Biochemist: The target is the ribonuclease P protein component of Clostridium beijerinckii: MIYRLKKNFEFTIVYKRGKSFANELLVMYILKNRRNKDRDFLAYSKVGISVSKKVGNSVVRSRCKRLITESFRLNYNYIVKGYDFVFIARNPLQSKSYFEVERAMRSLIKKAGLYNNEEITNTPN

The starting design is a 72-residue minibinder: MTKEELKALALGYFIEVMIYEKYTNEQIKEIAEKTAPELDEMTKEELKNTIEMFKDLLVQAIAAQAAEEAAQ

A model of the two together, with the target as the first chain:
Amino acid sequence: MIYRLKKNFEFTIVYKRGKSFANELLVMYILKNRRNKDRDFLAYSKVGISVSKKVGNSVVRSRCKRLITESFRLNYNYIVKGYDFVFIARNPLQSKSYFEVERAMRSLIKKAGLYNNEEITNTPN
Amino acid sequence: MTKEELKALALGYFIEVMIYEKYTNEQIKEIAEKTAPELDEMTKEELKNTIEMFKDLLVQAIAAQAAEEAAQ
């Protein structure tokens, strides 16, 4: 289960207040959100995904969203919690494999310093 | 408070946040127009939580404005 940003105003807040990181495939915005607490007061992170109509038709955009979603889900247990993330697909992402998208996402999360200390530096190439 | 009163309060706080964060009047109008129907979709409990979030954002925006002015 992934917690999501759903409302446009949630995206607006992150774009205005968040820090951004980018590579060829993705732009990532992050914003710490101390209100991201579950019923047991455990911190969680939310993710919003934006894929412009300029990237492609609905089939292409849906695939881009799925690749980004699954990449984030894979990383979720290894990142610090309490953040709102927004990922924006850049045009080249539409032609990329899951592995390429996931690697691009890992690079941004690492650049932002948001991995906890589990095995990030020990992953072989 | 009624649901309509809660929606008006939420939107009012968010507009204040945008004013302090120096959005243009055109930007505020556009964002507010998109936000209003999203508030319509919320329960009273969700609206109350949203109001508290917007209040926190407003406090932070006011503090940032004051810090910026003190640095000048």

Where do they meet?

Structural biologist: The binder's three helices cover a target helix bearing hydrophobic Phe9 and Ile13, bordered by the target's positively charged Lys7, Lys16, Arg17 and Arg35. All structures and outcomes here are computed predictions, with no binding measurements behind them.

Biochemist: Each trial edits the incumbent, the best binder so far. What about p.Leu47Ile, in helix 3?

Structural biologist: Leu47 has no lasting contact with the target, and the prediction is essentially unchanged. Isoleucine makes none either, so the start remains the incumbent.

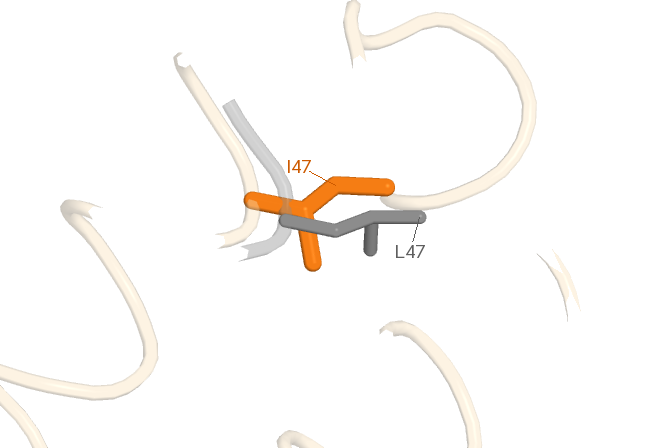
The p.Leu47Ile site, with the old side chain gray and the new orange; target residues, otherwise blue, are too distant to appear. Throughout, dashed lines are the polar contacts of just the one model drawn; only those that persist from model to model count as bonds in the text.

Biochemist: And p.Val17Leu, in helix 1?

Structural biologist: Binder Val17 only grazes target Arg17. The variant is a far poorer predicted binder, with no reliable placement on the target. So light a contact hardly explains that, though leucine may be too bulky here.

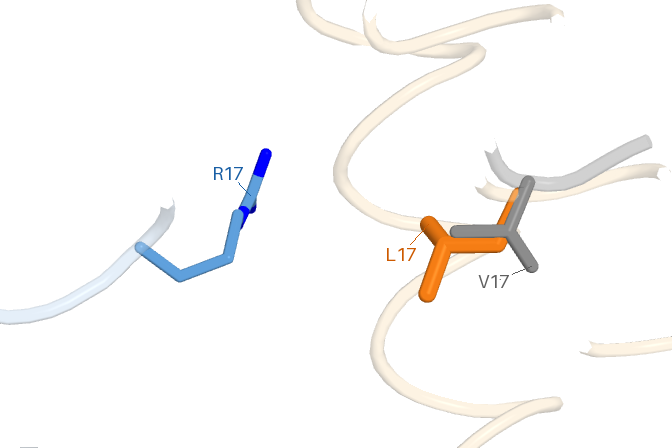
The p.Val17Leu edit beside target Arg17.

Biochemist: What does p.Tyr23Gln do?

Structural biologist: Tyr23, in the loop after helix 1, rests against target Lys16. Glutamine comes out behind in the prediction, and the docking becomes uncertain. The ring probably offers the lysine's hydrocarbon stem a surface that glutamine cannot.

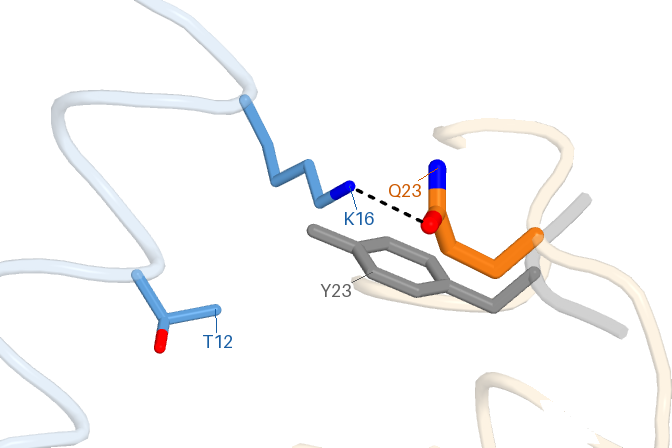
The p.Tyr23Gln edit with target Thr12 and Lys16.

Biochemist: How about p.Glu38Thr, in helix 2?

Structural biologist: Glu38 lies against target Lys7, Asn8 and Phe9, hydrogen-bonding to the backbone of Asn8 and Phe9. The modelled interface deteriorates sharply, leaving no trustworthy arrangement. Glutamate likely caps the exposed amides at the start of the target helix, beyond threonine's reach.

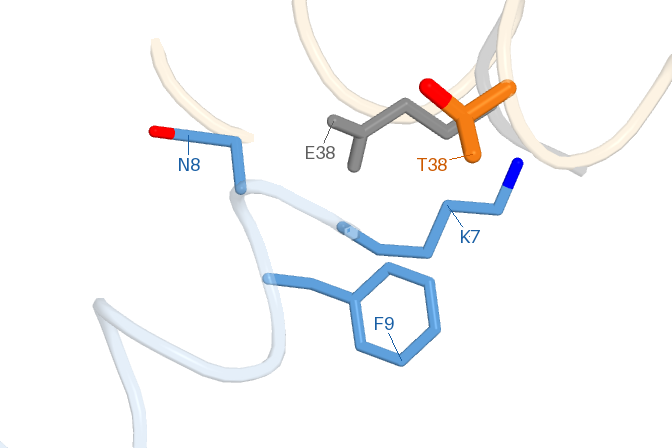
The p.Glu38Thr variant overlaid on the incumbent's pose, with target Lys7, Asn8 and Phe9.

Biochemist: And p.Glu38Asp together with p.Asp56Ala?

Structural biologist: Glu38 makes those backbone bonds, while Asp56, in helix 3, forms a salt bridge with target Arg35. The pair underperforms badly in silico and cannot be placed reliably. Aspartate keeps the charge but may be too short, although removing the bridge could also contribute.

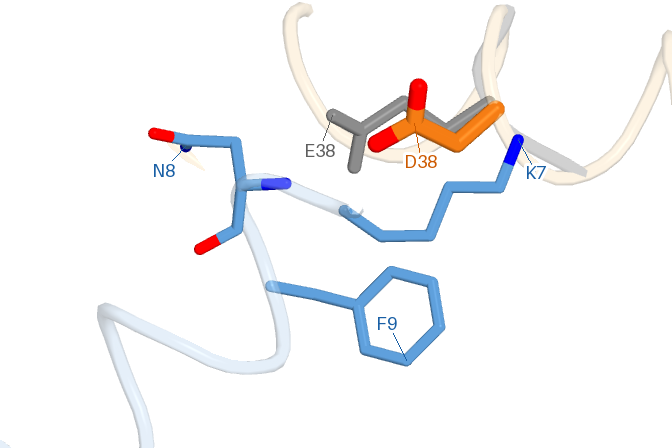
The p.Glu38Asp edit overlaid on the incumbent's pose, near target Lys7, Asn8 and Phe9.

Biochemist: What of p.Ile31Gln with p.Glu38Gln?

Structural biologist: Both are in helix 2, where Ile31 touches target Thr12 and Glu38 meets the target backbone. This variant falls far behind in the prediction, its position unresolved. Glutamine has glutamate's length without its charge, which may matter, but the loss of hydrophobic Ile31 confounds the comparison.

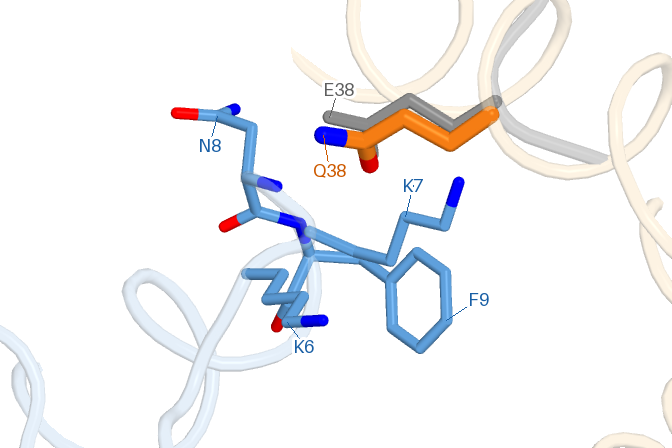
The p.Glu38Gln edit overlaid on the incumbent's pose, with target Lys6 through Phe9.

Biochemist: Suppose p.Lys34Glu is combined with p.Met53Tyr?

Structural biologist: Lys34, in helix 2, brushes target Asn8; Met53, in helix 3, lies against target Phe9 and Arg35. The prediction is about level, so neither edit is kept. Glu34 has no steady partner, Tyr53 meets target Ile13, Asn33 and Arg35, and binder Ile31 loses target Thr12. Gains and losses may cancel.

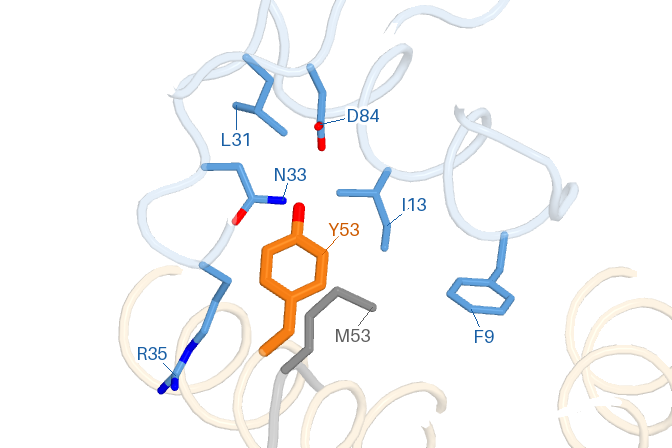
The p.Met53Tyr edit among target Phe9, Ile13, Asn33 and Arg35.

Biochemist: How does p.Glu38Met fare?

Structural biologist: Glu38 supplies both packing and hydrogen bonds around target Asn8 and Phe9. Methionine is predicted to destabilize the complex severely, and no dependable pose emerges. A long nonpolar chain apparently cannot stand in for the carboxylate.

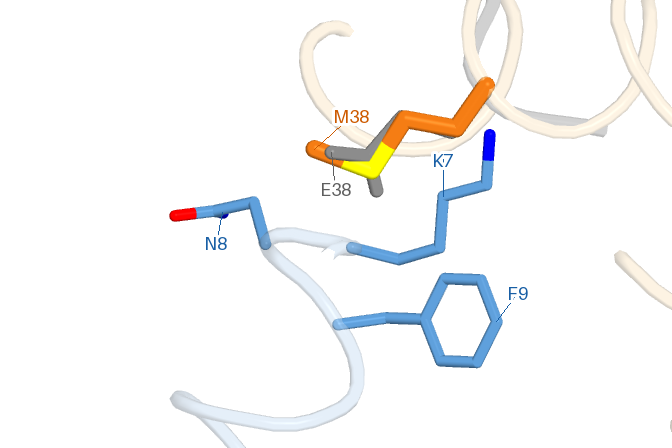
The p.Glu38Met variant overlaid on the incumbent's pose, beside target Lys7, Asn8 and Phe9.

Biochemist: And p.Met53Tyr alone?

Structural biologist: Again Met53 starts against target Phe9 and Arg35. The modelled interface improves, and this becomes the incumbent. Tyr53 keeps Arg35 and trades Phe9 for target Ile13 and Asn33, its broad ring and polar tip plausibly suiting that mixed surface. This suggests that p.Lys34Glu offsets the benefit when they are paired.

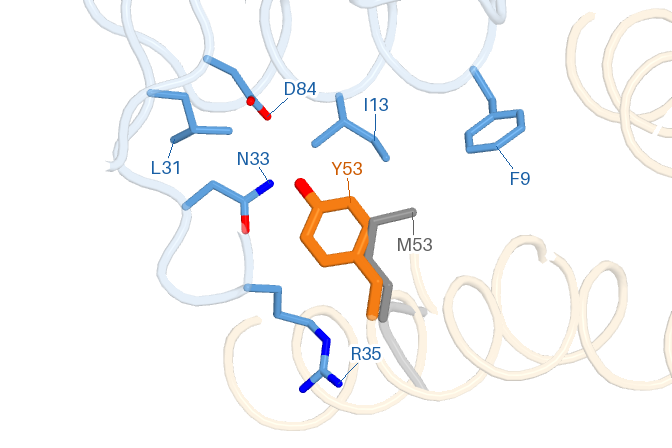
The p.Met53Tyr edit with target Phe9, Ile13, Leu31, Asn33, Arg35 and Asp84.

Biochemist: What happens with p.Glu21Asp, in helix 1?

Structural biologist: Glu21 contacts target Lys16 and Arg17, with a backbone hydrogen bond to the former and a salt bridge to the latter. Aspartate outperforms it in silico and is carried forward. The bond, the bridge and the Lys16 packing persist, while packing against Arg17 goes. The contacts don't explain the gain; perhaps a shorter chain sacrifices less freedom.

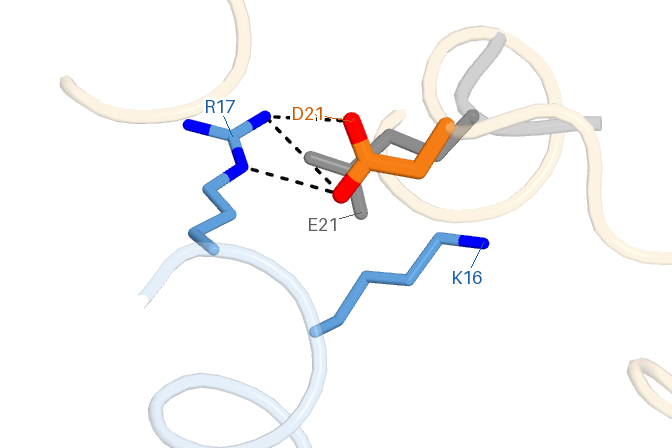
The p.Glu21Asp edit beside target Lys16 and Arg17.

Biochemist: And p.Thr50Phe, in helix 3?

Structural biologist: Thr50 sits against target Phe9. The result is a much poorer predicted binder, without a credible docked position. Binder side chains already surround Phe9, so another ring probably crowds its pocket.

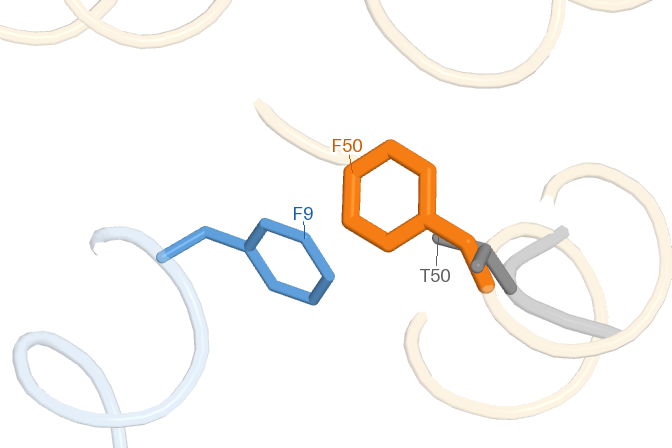
The p.Thr50Phe edit next to target Phe9.

Biochemist: What about p.Tyr13Thr plus p.Gln60Glu?

Structural biologist: Binder Tyr13, in helix 1, has no persistent target contact, and Gln60, in helix 3, now only skims target Arg17. The pair comes out ahead in the prediction and joins the incumbent. Thr13 stays off the interface, Glu60 forms a salt bridge with Arg17, and binder Asp56 gains one with target Arg34. Charge pairing is the likely reason, but neither edit is tested alone.

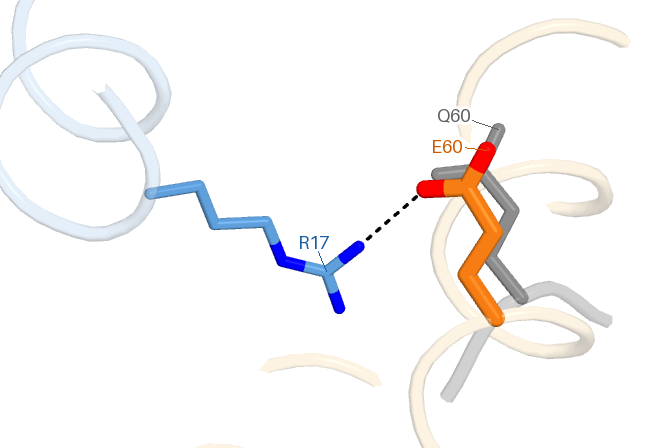
The p.Gln60Glu edit with target Arg17.

Biochemist: How does p.Glu38Ser compare?

Structural biologist: Glu38 still lies along target Lys7, Asn8 and Phe9, bonded to the backbone. Serine underperforms in silico. It touches Lys7 and Phe9 but loses Asn8 and the hydrogen bonds, consistent with a need for the cap. Elsewhere, binder Met42 picks up Lys7, and Asp56 loses target Arg34.

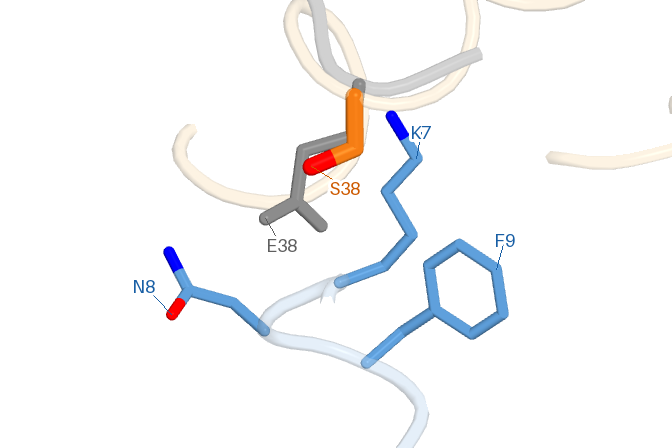
The p.Glu38Ser edit with target Lys7, Asn8 and Phe9.

Biochemist: And p.Ala61Lys, in helix 3?

Structural biologist: Ala61 just reaches target Arg17. Predicted binding is about the same, so the incumbent stays. Lys61 leans on Arg17, bringing like charges together, and binder Asp56 loses its bridge to target Arg34. The added packing may balance those costs.

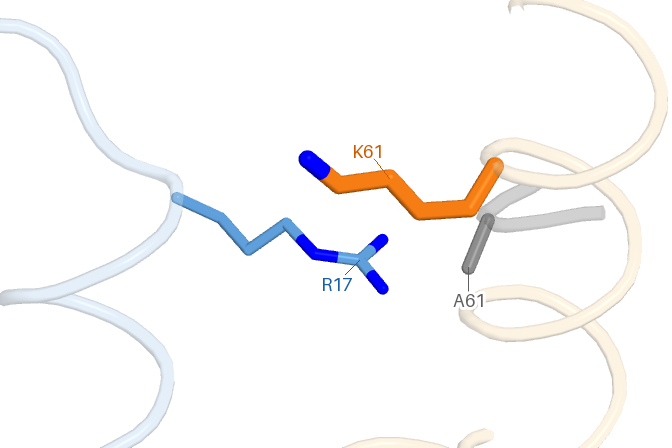
The p.Ala61Lys edit near target Arg17.

Biochemist: What follows from p.Glu41Gln with p.Leu57Ala?

Structural biologist: Glu41, in helix 2, pairs with target Lys7. Leu57, in helix 3, nestles against target Ile13 and Arg17, with a backbone hydrogen bond to Arg17. The modelled interface deteriorates greatly. Gln41 disengages, and Ala57 scarcely reaches either partner. Binder Glu60 loses its bridge, Tyr53 exchanges target Arg35 for Phe9, and binder Phe14 and Met42 gain target Thr12 and Lys7, respectively. Lost charge pairing and lost hydrophobic bulk could each be responsible.

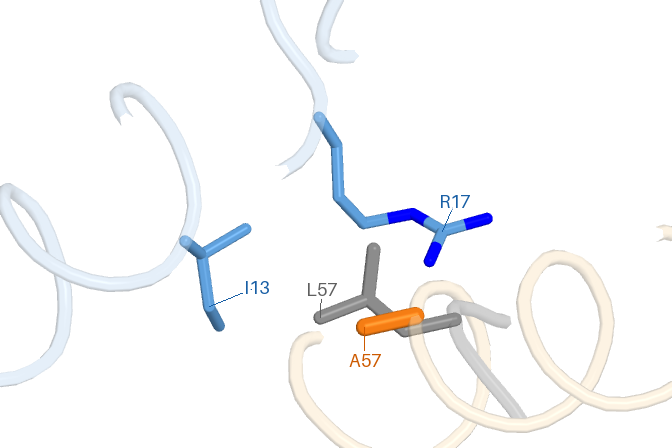
The p.Leu57Ala edit beside target Ile13 and Arg17.

Biochemist: And p.Leu57Tyr?

Structural biologist: Leu57 starts with the same hold on target Ile13 and Arg17. Tyrosine is predicted to destabilize the complex greatly. Yet it keeps those contacts and adds target Leu31, while binder Phe14 and Met42 make the same gains as in the previous trial. Tyr53 again exchanges target Arg35 for Phe9, so the larger ring may disturb its neighbor's fit, though the contacts don't explain so large a drop.

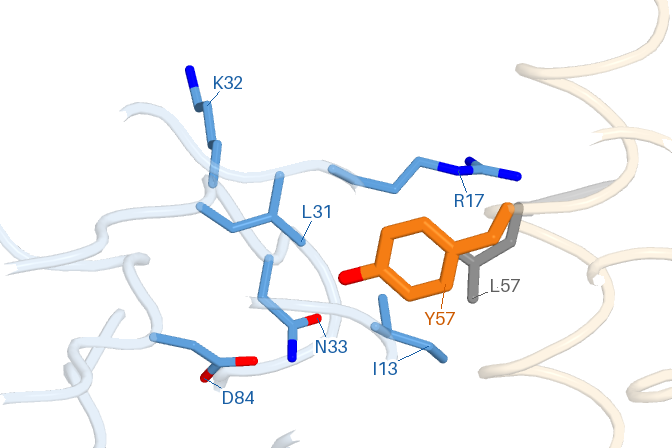
The p.Leu57Tyr edit among target Ile13, Arg17, Leu31 and Asn33.

Biochemist: Which design is best overall?

Structural biologist: The one carrying p.Tyr13Thr, p.Glu21Asp, p.Met53Tyr and p.Gln60Glu. It is a far better predicted binder than the start, with a confidently modelled interface: MTKEELKALALGTFIEVMIYDKYTNEQIKEIAEKTAPELDEMTKEELKNTIEYFKDLLVEAIAAQAAEEAAQ

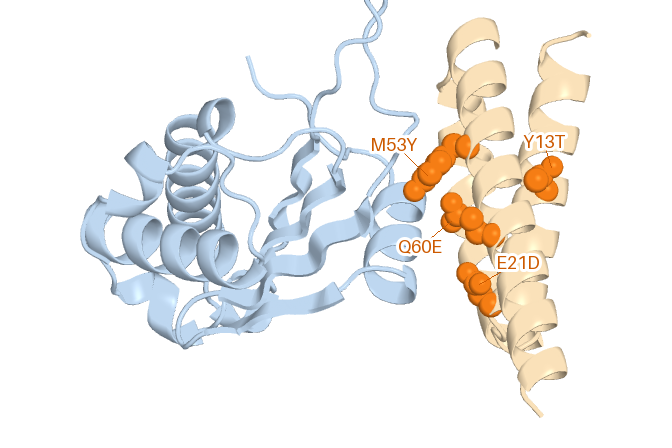
The final complex, with the target pale blue, the binder pale orange and side chains that differ from the start as orange spheres.

Biochemist: So what does this target want from a binder?

Structural biologist: The predictions favor a snug, mostly hydrophobic pocket for target Phe9, lined by binder Phe14, Thr35, Leu39, Met42, Thr50 and Phe54, with Tyr53 and Leu57 helping to cover target Ile13. They favor glutamate at binder position 38, reaching the target backbone, and tyrosine at 23, against target Lys16. Around the rim, they favor binder acids facing target bases: Asp21 and Glu60 with Arg17, Glu41 with Lys7, and Asp56 with Arg34 and Arg35.

They argue against replacing Glu38, adding bulk at binder positions 17, 50 or 57, or shrinking Leu57 while neutralizing Glu41. In these models, a side chain that fits appears to matter more than one that touches more of the target.